The target is a chemoreceptor zinc-binding domain-containing protein from Caulobacter.

Target sequence: MDLTEEAHAHARIYNELVDAVADKRQVDAAKLRADRQCNTGQWLHGPLQQRWAGNHTYLNCVEAHREFHQAAAEVADLINRGEYAEANRRLRNGNRLSMASSGLTTAFRRIRLALDTVTA

Starting antibody Fv, with heavy (HC) and light (LC) chains each numbered sequentially: VH: EVQLVQSGAEVKKPGSSVKVSCKASGGTFRKAYISWVRQAPGQGLEWMGVIIPLIDTTNYAQKFQGRVTITADESTSTAYMELSSLRSEDTAVYYCAREDLGLIQRGFHYWGQGTLVTVSS VL: NFMLTQPHSVSESPGKTVTISCTRSSGSIGKLIAQWYQQRPGSAPTTVIYENSKRPSGVPDRFSGSIDSSSNSASLTISGLKTEDEADYYCQSHDFSKTIYVFGGGTKLTVL

Folding the sequences together gives this model.
Amino acid sequence: MDLTEEAHAHARIYNELVDAVADKRQVDAAKLRADRQCNTGQWLHGPLQQRWAGNHTYLNCVEAHREFHQAAAEVADLINRGEYAEANRRLRNGNRLSMASSGLTTAFRRIRLALDTVTA
Amino acid sequence: EVQLVQSGAEVKKPGSSVKVSCKASGGTFRKAYISWVRQAPGQGLEWMGVIIPLIDTTNYAQKFQGRVTITADESTSTAYMELSSLRSEDTAVYYCAREDLGLIQRGFHYWGQGTLVTVSS
Amino acid sequence: NFMLTQPHSVSESPGKTVTISCTRSSGSIGKLIAQWYQQRPGSAPTTVIYENSKRPSGVPDRFSGSIDSSSNSASLTISGLKTEDEADYYCQSHDFSKTIYVFGGGTKLTVL
Repeated sequence: MDLTEEAHAHARIYNELVDAVADKRQVDAAKLRADRQCNTGQWLHGPLQQRWAGNHTYLNCVEAHREFHQAAAEVADLINRGEYAEANRRLRNGNRLSMASSGLTTAFRRIRLALDTVTA
Repeated sequence: EVQLVQSGAEVKKPGSSVKVSCKASGGTFRKAYISWVRQAPGQGLEWMGVIIPLIDTTNYAQKFQGRVTITADESTSTAYMELSSLRSEDTAVYYCAREDLGLIQRGFHYWGQGTLVTVSS
Repeated sequence: NFMLTQPHSVSESPGKTVTISCTRSSGSIGKLIAQWYQQRPGSAPTTVIYENSKRPSGVPDRFSGSIDSSSNSASLTISGLKTEDEADYYCQSHDFSKTIYVFGGGTKLTVL
């Protein structure tokens, strides 16, 4: 798993939401909420879970990833209801989504180090 | 503050089943591991299994595999342990114990009060 | 799979120091994270040491934990023994990558 690319893929979700607000476009909120269906989610709940289920670094990554998707879906819900001013506010730094994005990046870095230690 | 409250004592016949509940108050239930630990009279602590709601996963001690079922209901913040095909040696106090998800704490920091299950004919 | 072996009982006088060992049967103790629980008669266990050497809030600093690689064991040390320390003590750990937990057999501490 390339966790740097996964971090970039989740960062691109932020930009997609910014663009959707600007364009007043509908966003698939259910897809964003389904954290287990993205590439990272399938890995966390598939092969990695089999060996790492009790590991706190792993479980913190699972929670950070879930939180990111929940925060993104919350913004998507606002966009889909036409609440664009509130969606823009929620996209600014210091709100749930920006904090979740930082938490996920940190969790990815930590789990990469843990995986490297076990394989070394 | 997290508290764990268990269901009351039970008297069971050999061959039957028992289901013990453990209601958590405080904290975020999905972020907990809930283990079940039993203690026969005059004996030590024996880990039976765990449920991790965040990943919807259970794992059981080999000794209890096939006889124990651990479940959780997030809407009521309650974990359950069911032990089937009871025998006299299953007479014990059954505890639920909670380990918190977090980088700073491992260990069962919260324990229920215990549930005495007596298996007798 | 491994076992954690503790002495069945230890005793010591008030004011003295006692050490309770917890030896790993196979594999290195350094690959585990050890917890210690105190259990008084009729009560649920309580944590006195977690993550090898850390104390929860409210646990006196006369309780300490350590790891000794040469003897492949974890240790709980109680200094300045008080009669209230009379209890059963259990070490516990888990495997690194699984949700398997192991308790030691327990040690009865008597304070004479």

All structures and changes in binding described here are predictions, not measurements.

The first mutant is HC R106W in CDR-H3, where the arginine hydrogen-bonds to target H56 and rests against it. The substitution is predicted to destabilize the complex relative to the starting design. No reliable binding pose emerges, perhaps because a rigid indole cannot reproduce the polar contact of a long, flexible arginine.

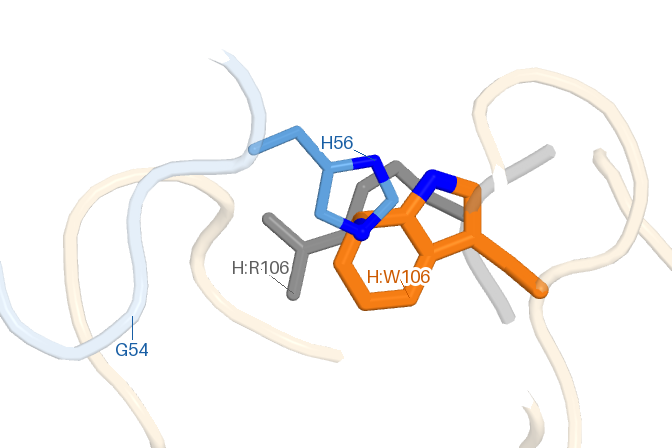
HC R106W beside target G54 and H56, with the old side chain in gray, the new one in orange and target residues in blue. These views use one predicted model apiece and draw its polar contacts as dashes; some don't hold up in repeat predictions, and the text doesn't count them.

HC I55Q changes a CDR-H2 isoleucine that nestles among target Q49, A53, Y58, L59 and V62. Predicted binding is reduced, and the model cannot place the antibody with confidence. A polar amide is probably a poor match for this largely hydrophobic patch.

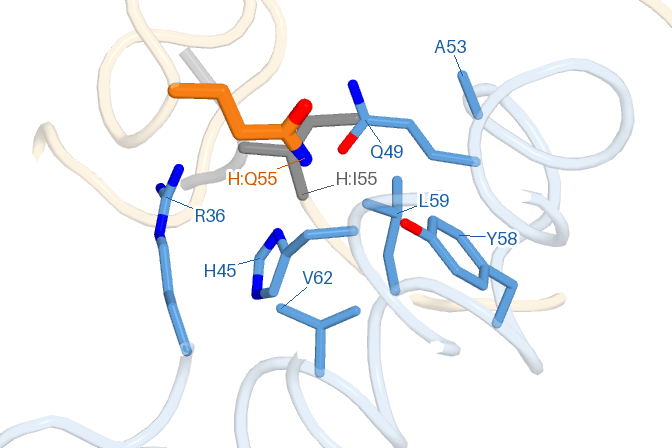
HC I55Q laid onto the starting pose, with target R36, H45, Q49, A53, Y58, L59 and V62.

In CDR-H3, HC E99S replaces a glutamate that only grazes target H56. This mutant scores below the starting design, and its pose is uncertain. So faint a contact does not readily explain the loss.

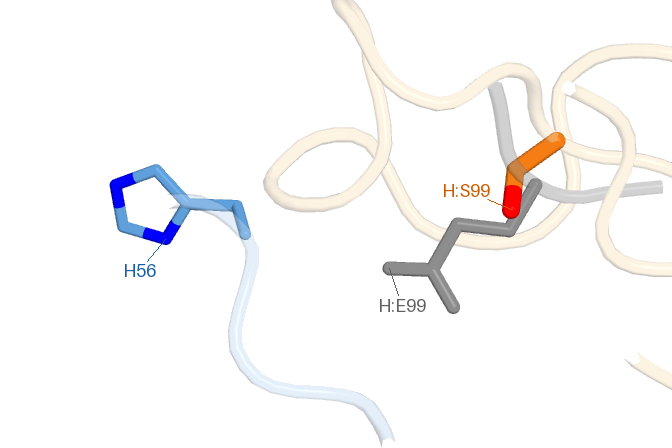
HC E99S next to target H56.

HC I55K puts a lysine in place of the isoleucine surrounded by target Q49, A53, Y58, L59 and V62. By the model, the mutant is less likely to bind than the starting design. It has no dependable pose, and the cost of burying a charge among nonpolar side chains is a plausible reason.

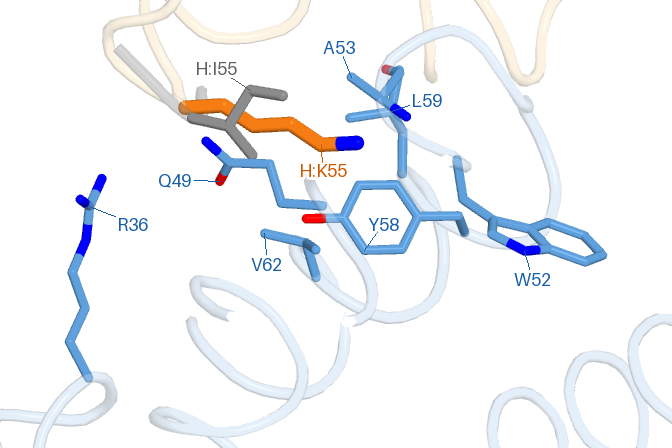
HC I55K laid onto the starting pose, with target R36, Q49, W52, A53, Y58, L59 and V62.

With HC R106S, the arginine that lies against target H56 and hydrogen-bonds to it becomes a small polar residue. Predicted binding is reduced. The bound arrangement is unclear, but serine is presumably too short to maintain those contacts.

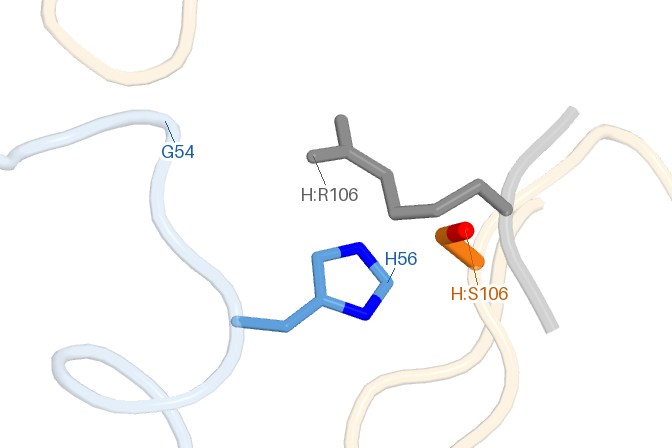
HC R106S with target G54 and H56.

HC G102Y adds an aromatic ring at a CDR-H3 glycine whose backbone hydrogen-bonds to target H56. The mutant scores below the starting design and cannot be positioned reliably. The ring may not fit, or the loop may need the backbone freedom of glycine.

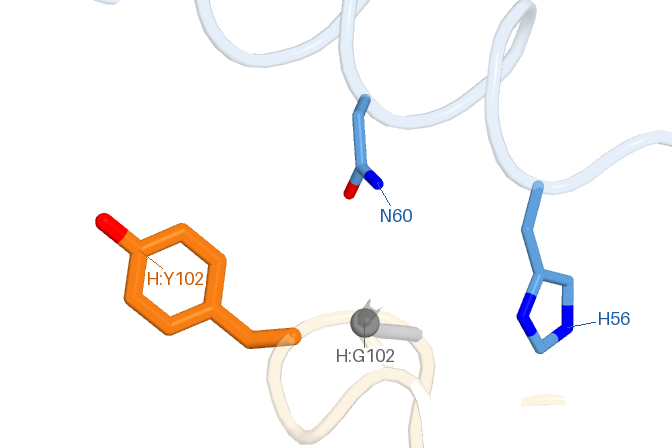
HC G102Y near target H56 and N60.

HC I104N alters a CDR-H3 isoleucine that has no consistent contact with the target. Predicted binding is improved, making this the best design so far, on which the next mutant is built. The asparagine brushes target H56 and N60. An amide may suit these polar neighbors better, though such light contacts are only a partial explanation.

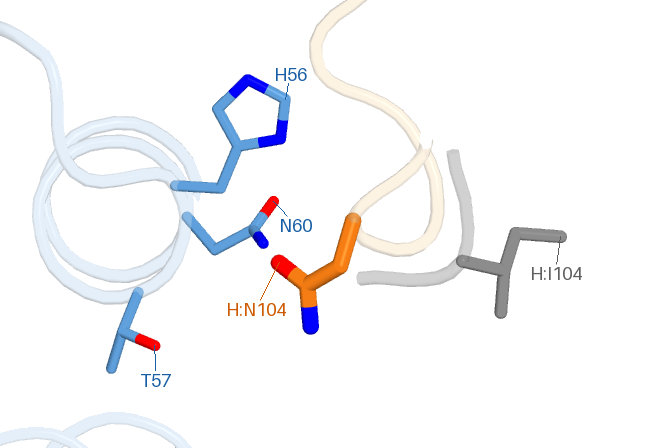
HC I104N with target H56, T57 and N60.

In this background, HC R106I removes an arginine that hydrogen-bonds to the backbone of target G54 and to target H56, against which it also packs. The substitution is predicted to destabilize the complex severely, leaving no trustworthy pose. As with tryptophan and serine, the likely shortcoming is the loss of arginine's combination of reach and hydrogen-bond donors.

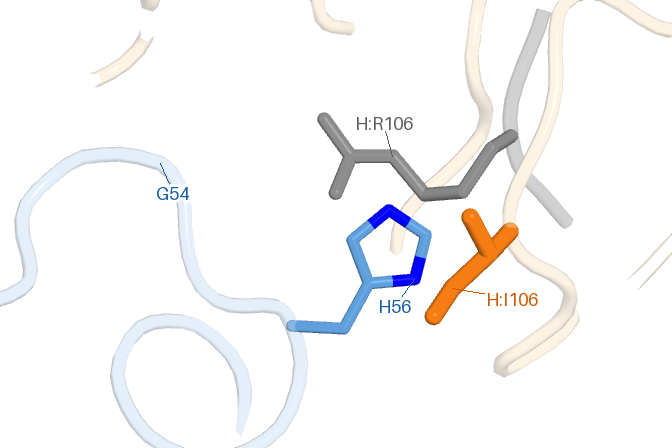
HC R106I beside target G54 and H56.

HC L101F enlarges a CDR-H3 leucine that sits against target H56, L59 and N60. The modelled interface improves greatly, and the substitution is carried forward with HC I104N. Phenylalanine keeps those partners and adds a hydrogen bond from its backbone to target N60. Elsewhere, HC E99 gains a hydrogen bond to target H56 and HC R30 packs against target E63, while HC I55 loses contact with target Y58 and V62. The broader ring may cover this helical surface better and help seat the loop.

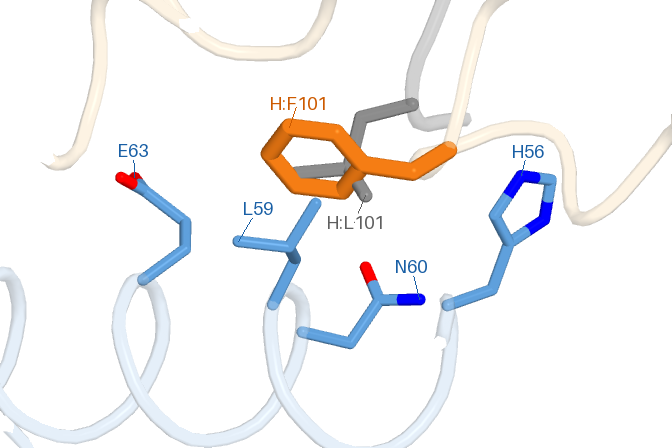
HC L101F with target H56, L59, N60 and E63.

In CDR-H1, HC Y33I replaces a tyrosine that hydrogen-bonds to the backbone of target A53 and G54 and touches target G54, H56 and L59. The mutant scores far above the best design so far and takes its place. Isoleucine contacts only target L59, but HC I55 regains target Y58 and V62, and HC F101 reaches target E63. HC I52 loses contact with target A53, and HC N104 loses a hydrogen bond to target H56. The smaller side chain may let the hydrophobic surfaces settle together, outweighing the lost hydrogen bonds.

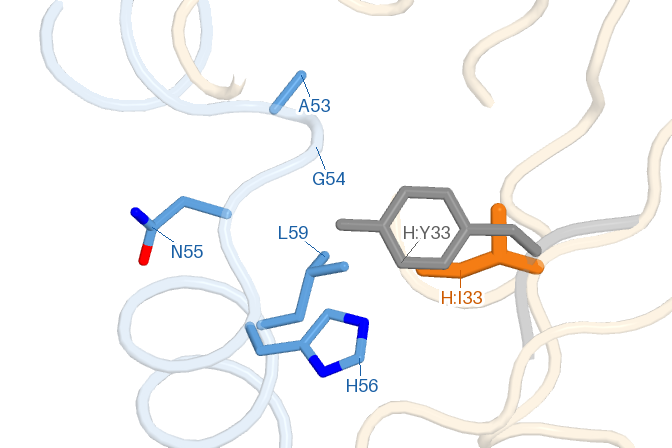
HC Y33I with target A53, G54, N55, H56 and L59.

HC D56G removes a CDR-H2 aspartate that forms a salt bridge with target R36. Predicted binding is reduced relative to the best design so far. Glycine makes no lasting contact, and HC R30 no longer rests on target R66. The missing charge pair is the likeliest cause, although a looser loop could contribute.

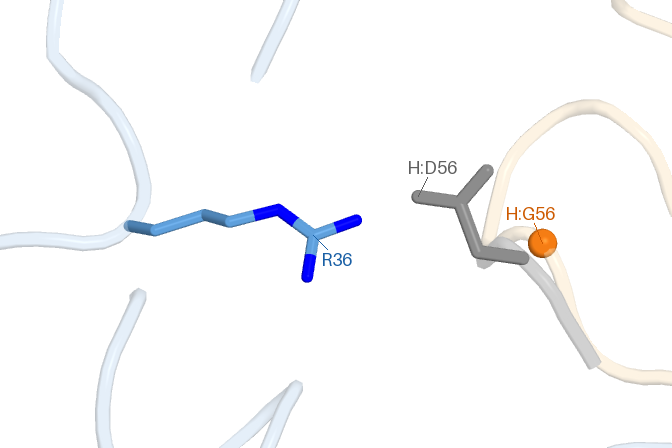
HC D56G next to target R36.

HC R30D reverses the charge of a CDR-H1 arginine that lies against target E63 and R66, forming a salt bridge with the former while close to the like charge of the latter. The modelled interface deteriorates. Aspartate hardly reaches either residue, and a new salt bridge from HC K31 to target E63 apparently does not compensate.

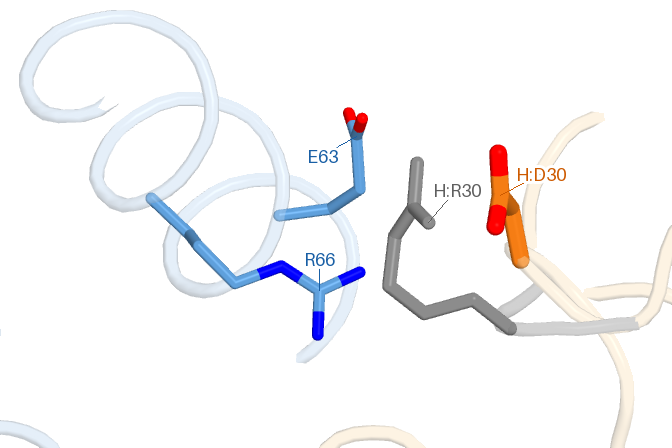
HC R30D with target E63 and R66.

HC I55F brings an aromatic ring to the site where isoleucine meets target Q49, A53, Y58, L59 and V62. By the model, this mutant is much less likely to bind than the best design so far. The ring keeps target Y58, L59 and V62 but exchanges Q49 and A53 for H45. The salt bridge from HC D56 to target R36 disappears, as does the contact of LC T99 with target A53, suggesting that the extra bulk shifts the antibody.

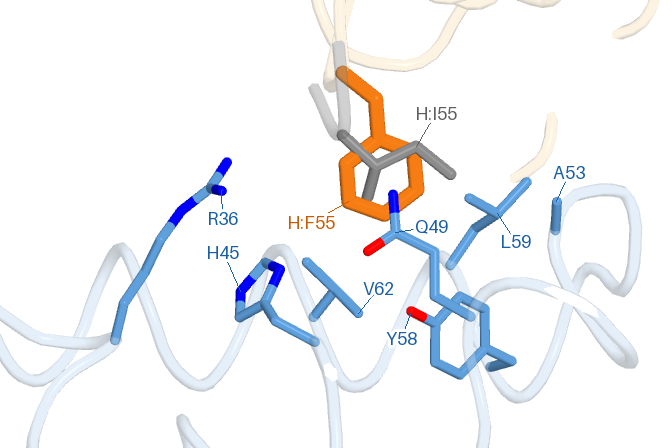
HC I55F among target R36, H45, Q49, A53, Y58, L59 and V62.

HC R30Q substitutes a neutral amide for the arginine that pairs with target E63 and leans on target R66. It scores below the best design so far. Glutamine only skims target E63, which again forms a salt bridge with HC K31. Arginine's reach and charge pairing seem to be worth more than any repulsion from target R66.

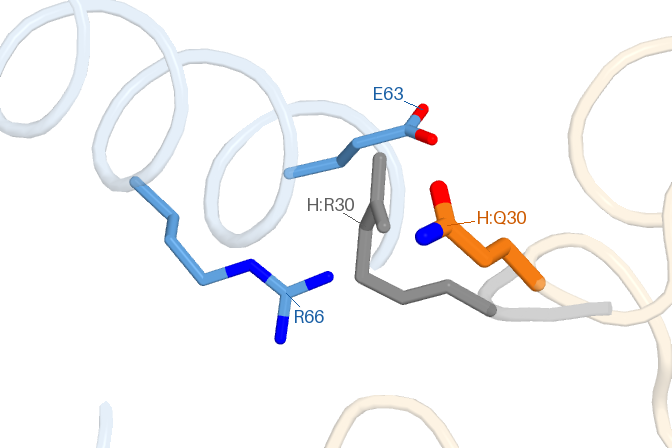
HC R30Q beside target E63 and R66.

HC G102H replaces the CDR-H3 glycine, which now makes only a glancing contact with target N60. Predicted binding is essentially unchanged, and the substitution is not kept. Histidine touches target N60 just as lightly, while HC D56 loses its salt bridge to target R36 and LC T99 its contact with target A53. The contacts do not explain why these losses cost so little here.

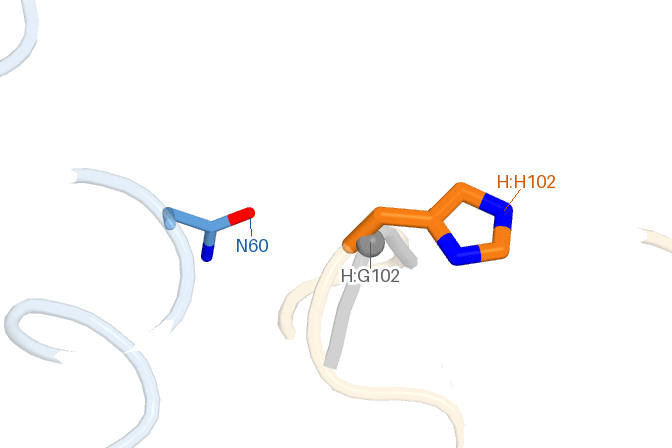
HC G102H near target N60.

The best design overall combines HC Y33I, L101F and I104N. It scores far above the starting design, and its interface is predicted with confidence.

Final sequences: VH: EVQLVQSGAEVKKPGSSVKVSCKASGGTFRKAIISWVRQAPGQGLEWMGVIIPLIDTTNYAQKFQGRVTITADESTSTAYMELSSLRSEDTAVYYCAREDFGLNQRGFHYWGQGTLVTVSS VL: NFMLTQPHSVSESPGKTVTISCTRSSGSIGKLIAQWYQQRPGSAPTTVIYENSKRPSGVPDRFSGSIDSSSNSASLTISGLKTEDEADYYCQSHDFSKTIYVFGGGTKLTVL

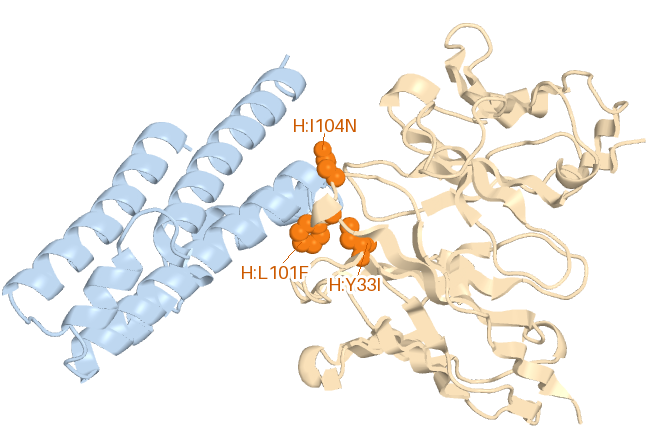
The final complex, with the target in pale blue, the antibody in pale orange and the side chains of HC I33, F101 and N104 as orange spheres.

Against this target, the predictions favor a hydrophobic center supplied by the heavy chain. HC I33, I52, I55 and F101 converge on target L59, while HC L54 covers target V62 and E63. Size matters at each site: phenylalanine is preferred to leucine at HC 101, isoleucine to tyrosine at HC 33, and isoleucine to glutamine, lysine or phenylalanine at HC 55. The light chain adds only LC T99 against target A53.

Around this center, the predictions favor matched polar residues: HC R30 paired with target E63, HC D56 with target R36, and HC T57 hydrogen-bonded to target Q49. Near target H56, they favor glutamate at HC 99, arginine at HC 106 and asparagine over isoleucine at HC 104. Glycine suffices at HC 102, where histidine brings no gain and tyrosine is unfavorable in the starting background. The changes to avoid, by the model, are polar, charged or bulky residues at HC 55 and removal of the charged side chains at HC 30, 56, 99 and 106.